# Nanobody mutations at an interface with 6-carboxy-5,6,7,8-tetrahydropterin synthase

The target is bacterial 6-carboxy-5,6,7,8-tetrahydropterin synthase.

Target sequence: MFKITVQKNFSASHIIRGYPGECGRLHGHNWKVKVVVKTEKLDRYGMAIDFKEISEILNDIIEKVDHYHLNDIPPFDKEQPTAENIAKFFYDEVKQRLSGREGVEIDFVEIWETEKYSAIYQEL

Starting nanobody, numbered sequentially: EVQLVESGGGLVQPGRSLTLSCAASGFTISNFALGWYRQAPGKQRELVAAIVDRHTSYADSVKGRFTISRDNAKNSIYLQMNSLRPEDTALYYCAASDFDTGENYWGQGTQVTVSS

Here is the predicted structure of the unmutated complex.
Amino acid sequence: MFKITVQKNFSASHIIRGYPGECGRLHGHNWKVKVVVKTEKLDRYGMAIDFKEISEILNDIIEKVDHYHLNDIPPFDKEQPTAENIAKFFYDEVKQRLSGREGVEIDFVEIWETEKYSAIYQEL
Amino acid sequence: EVQLVESGGGLVQPGRSLTLSCAASGFTISNFALGWYRQAPGKQRELVAAIVDRHTSYADSVKGRFTISRDNAKNSIYLQMNSLRPEDTALYYCAASDFDTGENYWGQGTQVTVSS
Repeated sequence: MFKITVQKNFSASHIIRGYPGECGRLHGHNWKVKVVVKTEKLDRYGMAIDFKEISEILNDIIEKVDHYHLNDIPPFDKEQPTAENIAKFFYDEVKQRLSGREGVEIDFVEIWETEKYSAIYQEL
Repeated sequence: EVQLVESGGGLVQPGRSLTLSCAASGFTISNFALGWYRQAPGKQRELVAAIVDRHTSYADSVKGRFTISRDNAKNSIYLQMNSLRPEDTALYYCAASDFDTGENYWGQGTQVTVSS
């Protein structure tokens, strides 16, 4: 089993709707998204999967959220835009884009809201 | 010292327009998420409009009537309010959130009253 990691950043604001503390106010963050994919095979060049391909998938997803107010972006128009739910959003989006690839699966997504705190979404 | 100072509020008749201004000092607005909130008597403060870089966001109740904008050179944020209704009566607050630090800044508010 081989695993590869791609990390990228995006900037977005969010509000946790109805929360009585500071999280219920407009907050801007520089988010970090870490995507880990897994595969059982290396290609003839000894590579698990082309980093450029995963990087392009991640860029495409980031373009939907980068420099937006997350609460406007589905599913966050209905679900709270927490780090946990943002991790699930990226996970689901990557999983969908990999669904046509044989032998390549998403492992997990990690979302850093700050330098100190992160949330992971994974399916077993 | 960091300040946000709102101006442009007042008493107006329904169907008229107002432009609110927010002057920022002590920081540069270019690296911030910016917004306008309002609070009517007995209600919770609600986000009316936000701008992140060039992307704008609006509450459903004001879409098509209100426009948020920014002028980085003047370090200022604006809210153009058209077709005002009595339910738009509130204290309007400018807000800024620093992407780098997570710091939030608020103004003192400017009153908008829409009445016949």

Every structure and every effect on binding described here comes from computation rather than experiment.

## CDR1 and CDR3

Problem. What does A33L, in CDR1, do to the starting template?

Solution. Computed binding goes down. Ala33 only grazes the target's Ser13, Leu26 and Gly28, and with leucine the model finds no reliable placement. The branched side chain may need more room than this spot offers. Alanine stays.

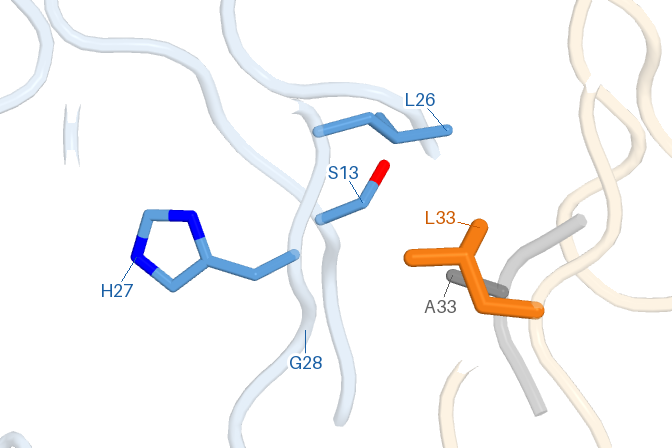
A33L near target Ser13, Leu26 and Gly28, with the old side chain gray, the new one orange and target residues blue. In every panel, a dashed line is a polar contact in that particular model; the text goes by what most predictions agree on, which may be fewer bonds.

Problem. How does the CDR3 double mutant D98G/N104F fare?

Solution. It is more likely to bind, by the model, and becomes the template. Position 104 trades asparagine's hydrogen bond to target His27 for phenylalanine packing against target Arg25, a pairing that suits an aromatic ring. Position 98 just brushes target Gly28, before and after.

Elsewhere, binder Ser97 moves its hydrogen bond from the target backbone at Gly28 to Leu26, CDR2 gains packing, and binder Phe99 and Asp100 lose hydrogen bonds to target Asn30. Neither mutation can be credited alone.

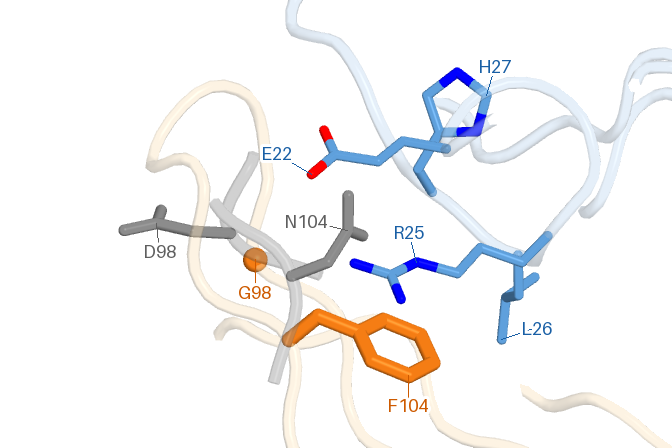
D98G/N104F with target Glu22, Arg25, Leu26 and His27.

## CDR2

Problem. What follows from putting a ring at position 52 with V52Y?

Solution. Computed binding drops sharply, so valine is kept. Val52 nestles against the target loop of His67, Tyr68 and His69, whereas the tyrosine mutant cannot be placed with confidence. A site that fits a short, branched side chain is probably too tight for the ring.

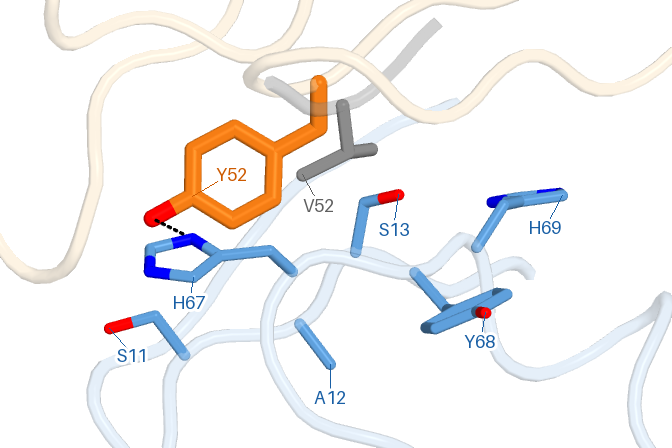
V52Y among target Ser11 to Ser13 and His67 to His69.

Problem. How does T56H compare with the template?

Solution. By the model, it is far less likely to bind, and threonine stays. Thr56 makes only glancing contact with target Asp72, and histidine finds no lasting partner. Its binder neighbour His55, however, loses hydrogen bonds to the target's Tyr68 and His67 backbone. The damage may therefore be indirect, outweighing new contacts from binder Leu47 to target Leu26 and from binder Asp100 to target Asn30.

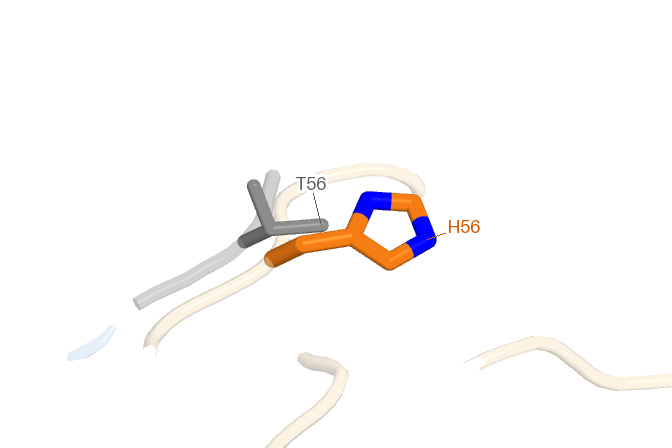
T56H, with no target residue near enough to draw.

Problem. H55F exchanges one ring for another. What is the effect?

Solution. Computed binding falls steeply, and the template is unchanged. His55 rests against target His67 and Tyr68, hydrogen bonding to Tyr68 and to the backbone of His67. The mutant has no dependable pose. Phenylalanine lacks histidine's ring nitrogens, which suggests that packing alone is insufficient here.

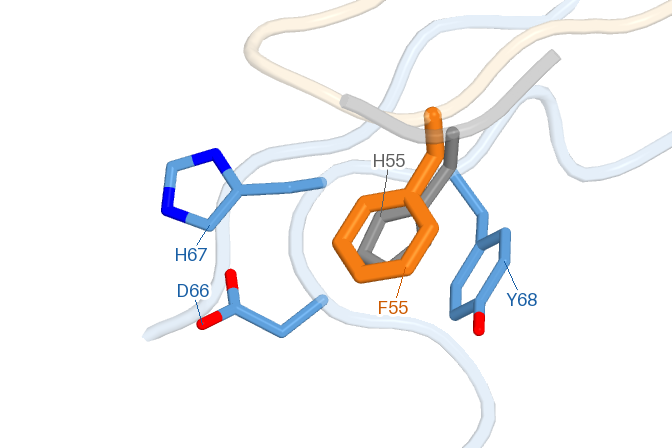
H55F beside target Asp66, His67 and Tyr68.

Problem. And what of H55Y, whose ring carries a hydroxyl?

Solution. This mutant is also much less likely to bind, by the model, and its position is unresolved. Tyrosine can hydrogen bond, but its hydroxyl lies farther out than histidine's nitrogens and plausibly misses their partners on target His67 and Tyr68. The binder keeps His55.

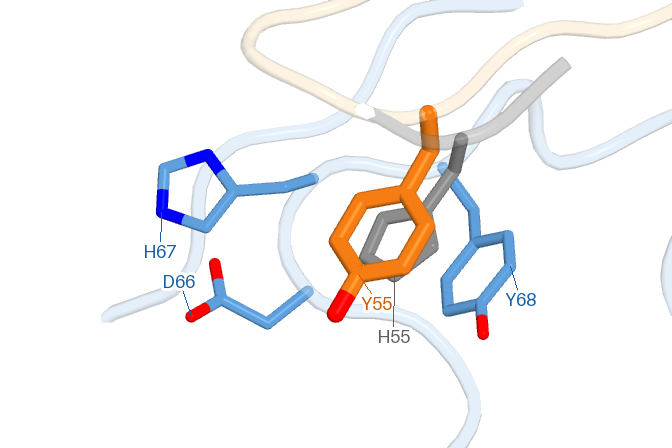
H55Y beside target Asp66, His67 and Tyr68.

## CDR3

Problem. What happens when S97W replaces a small side chain with the largest?

Solution. Computed binding goes up, and the mutation is carried forward. Ser97 hydrogen bonds to the backbone of target Leu26. Trp97 instead bonds to the backbone of target Gly28 and lies against His27 and Gly28, while binder Phe104 gains packing on target Leu26. The added surface seems to outweigh a cost: binder Asp100 loses its backbone hydrogen bond with target Gly28 and its contacts with target His29.

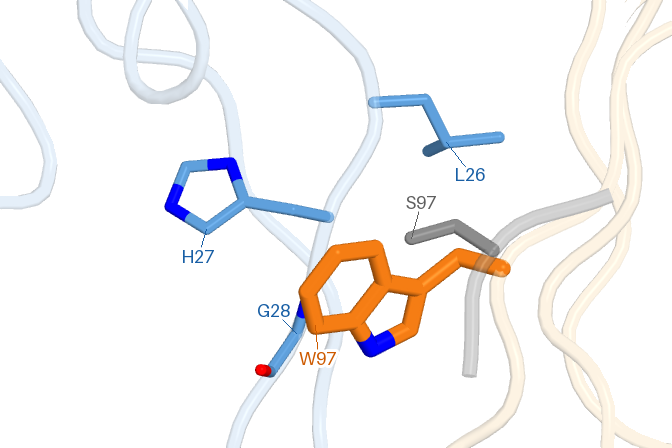
S97W with target Leu26, His27 and Gly28.

Problem. How does the new template respond to F99L?

Solution. The model makes the mutant far less likely to bind, so Phe99 remains. Its ring spans the target's strand residues Ser11, Ala12, Gly28 and His29, while leucine yields no trustworthy arrangement. Both side chains are hydrophobic, so the ring's breadth and flatness probably matter.

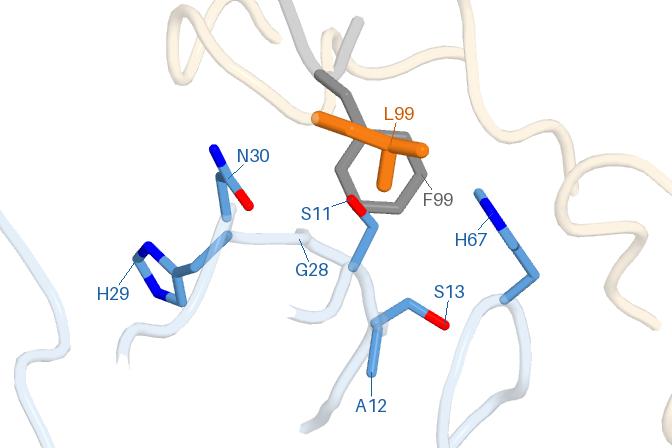
F99L amid target Ser11 to Ser13, Gly28 to Asn30, and His67.

Problem. What does F104H do?

Solution. It sends computed binding far down and is dropped. Phe104 leans on target Arg25 and Leu26, and the histidine mutant cannot be positioned reliably. A smaller, more polar ring may be a poorer partner for arginine, though there are no new contacts to confirm this.

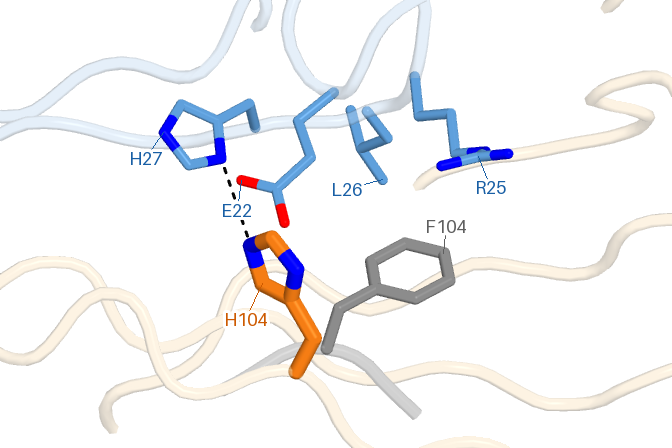
F104H near target Glu22, Arg25, Leu26 and His27.

Problem. W97G removes the side chain at position 97. What is the result?

Solution. The mutant is more likely to bind, by the model, and takes over as template. Tryptophan's packing and hydrogen bond disappear, and Gly97 only skims target Leu26 and His27. In exchange, binder Gly98 and Asp100 both gain backbone hydrogen bonds with target Gly28, and Asp100 recovers its bond to target His29.

Glycine may let the loop settle along the target strand. Tryptophan and glycine thus appear to help by different routes, one through its own contacts and the other through its neighbours'.

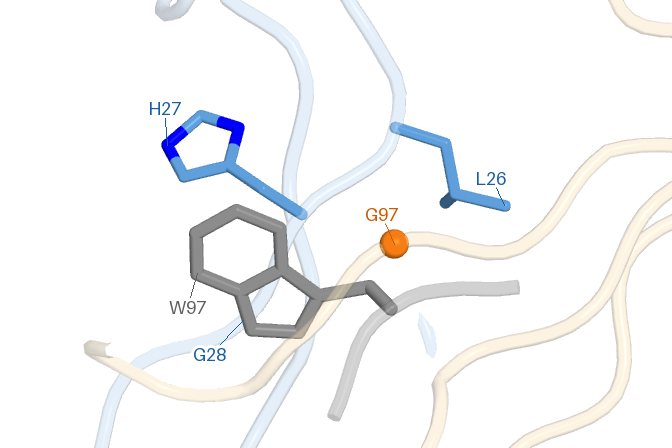
W97G with target Leu26, His27 and Gly28.

## Across the three binding loops

Problem. A33W/D53Y adds rings to CDR1 and CDR2. How does it fare?

Solution. Computed binding goes down heavily, and neither mutation is kept. In the template, Ala33 sits against target Leu26 and Asp53 against target His67, but the mutant has no convincing pose. Crowding is plausible, as with A33L, although the blame cannot be assigned to either position.

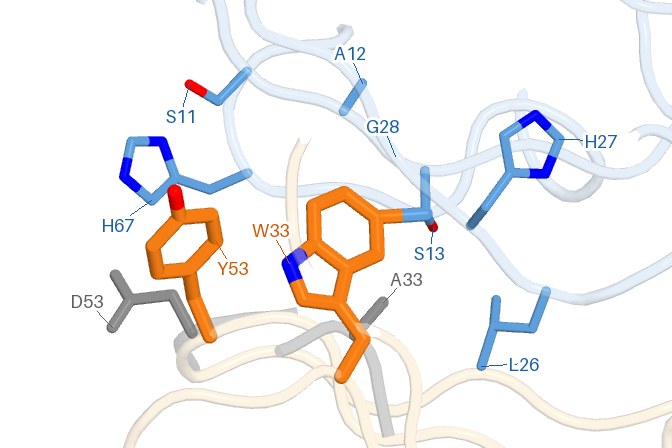
A33W/D53Y with target Ser11 to Ser13, Leu26 to Gly28, and His67.

Problem. With glycine now at binder position 97, what does F99L do?

Solution. Again it is far less likely to bind, by the model, and is set aside. Of phenylalanine's target partners, Ser11, Ala12, Gly28 and His29, leucine reaches only Gly28. The loss on both templates suggests that this surface needs covering with either neighbour at 97.

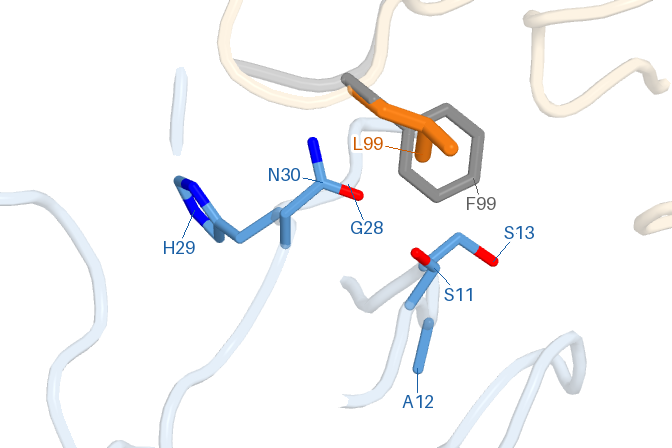
F99L facing target Ser11 to Ser13 and Gly28 to Asn30.

Problem. V52L adds one carbon in CDR2. Which way does computed binding move?

Solution. It goes down, and Val52 stays. Leucine keeps contact with target His67 and Tyr68 but exchanges His69 for Ala12. Together with the larger drop for tyrosine, this suggests that valine's compact shape fits the target loop better.

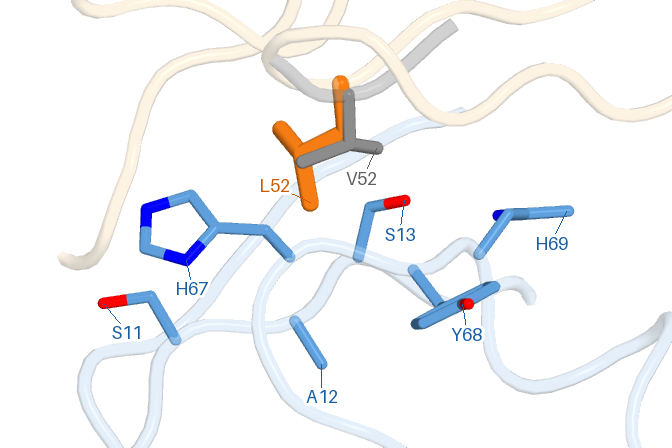
V52L among target Ser11 to Ser13 and His67 to His69.

Problem. What comes of introducing a negative charge in CDR3 with F104E?

Solution. Computed binding is about level, and the template retains Phe104. Glutamate still packs against target Arg25 and adds a salt bridge to it. The cost of stripping water from the charges may offset their attraction, leaving ring and carboxylate as comparable partners for this arginine.

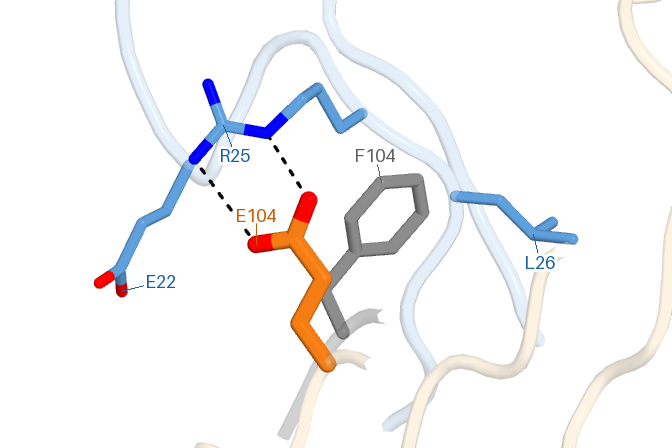
F104E next to target Glu22, Arg25 and Leu26.

Problem. D53N/D100G removes a charge from both CDR2 and CDR3. What follows?

Solution. By the model, this mutant is less likely to bind, so both aspartates stay. Asn53 touches target His67 as Asp53 does. Gly100 keeps the backbone bond with target Gly28 but loses aspartate's hydrogen bonds to target His29 and Asn30 and its packing on His29. That points toward position 100, though the paired mutations leave the cause unproven.

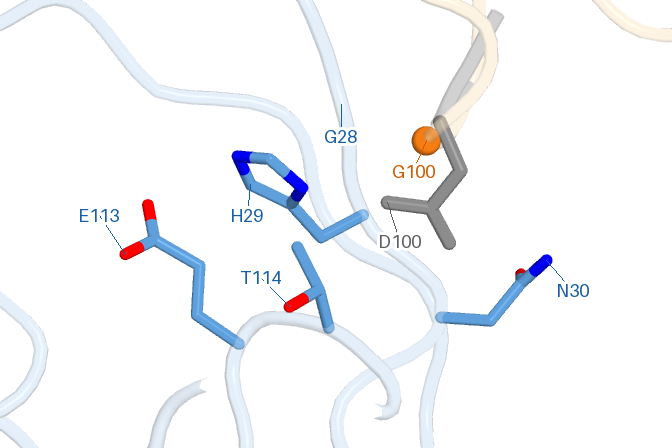
D100G with target Gly28, His29, Asn30, Glu113 and Thr114.

Problem. How does a flexible chain perform in CDR3, with F99M?

Solution. Computed binding declines, and phenylalanine is retained. Methionine preserves the contacts with target Ser11, Ala12 and Gly28 but misses His29. It covers more of the patch than leucine does, which may explain the smaller loss.

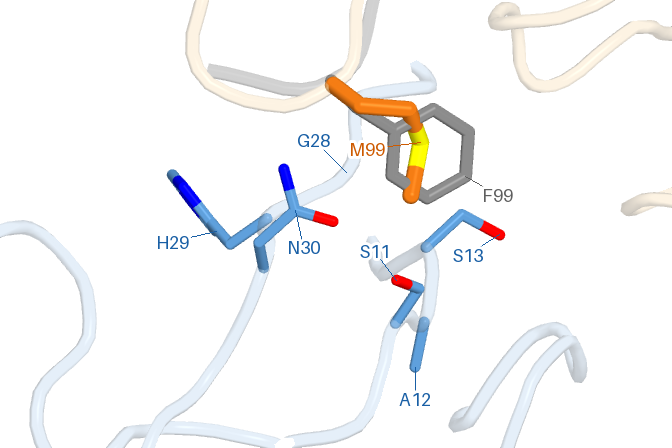
F99M facing target Ser11 to Ser13 and Gly28 to Asn30.

Problem. What about a larger ring there, with F99W?

Solution. The mutant is less likely to bind, by the model, and the template stands. Tryptophan keeps all of phenylalanine's target partners and adds Ser13, so the contacts do not explain the loss. Its shape may simply fit less well.

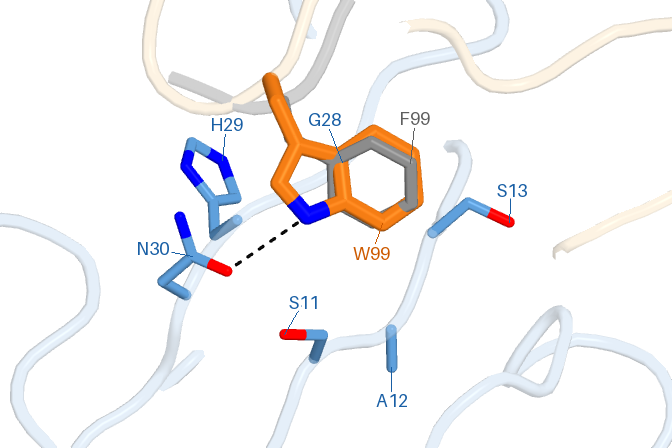
F99W facing target Ser11 to Ser13 and Gly28 to Asn30.

## The whole interface

The best design carries S97G/D98G/N104F. By the model it is far more likely to bind than the starting nanobody, and its interface is predicted with moderate confidence.

Final sequence: EVQLVESGGGLVQPGRSLTLSCAASGFTISNFALGWYRQAPGKQRELVAAIVDRHTSYADSVKGRFTISRDNAKNSIYLQMNSLRPEDTALYYCAAGGFDTGEFYWGQGTQVTVSS

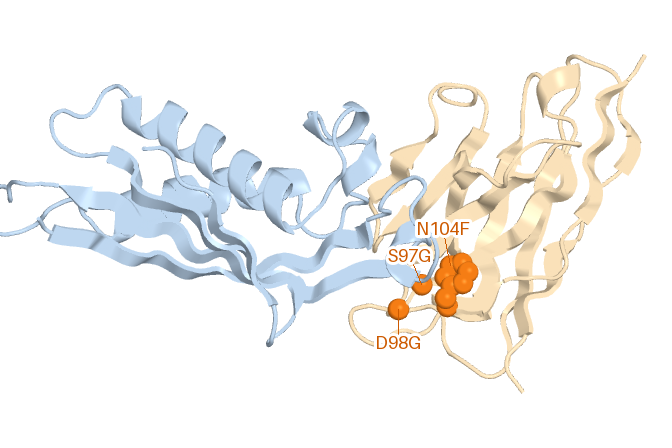
The final complex, with the target pale blue, the binder pale orange and side chains that differ from the start as orange spheres.

The predictions favor a CDR3 whose backbone hydrogen bonds to target Gly28, with glycines at 97 and 98 and with Asp100 reaching target His29 and Asn30, although 98 and 100 are never varied alone. Binder position 99 does best as phenylalanine, ahead of methionine and tryptophan and well ahead of leucine. At 104, either phenylalanine or glutamate suits target Arg25, while histidine is disfavored.

Against the target loop from His67 to His69, the predictions favor a compact Val52 and a hydrogen-bonding His55, with Thr56 beside it. A small Ala33 meets target Leu26. Unvaried binder residues add support, including Tyr37 on target Leu26, Leu47 on target Ile15 and His69, and Ser57 and Tyr58 at target Asp72. The changes to avoid, by the model, also include extra bulk at 33 or 52, phenylalanine or tyrosine at 55, and histidine at 56.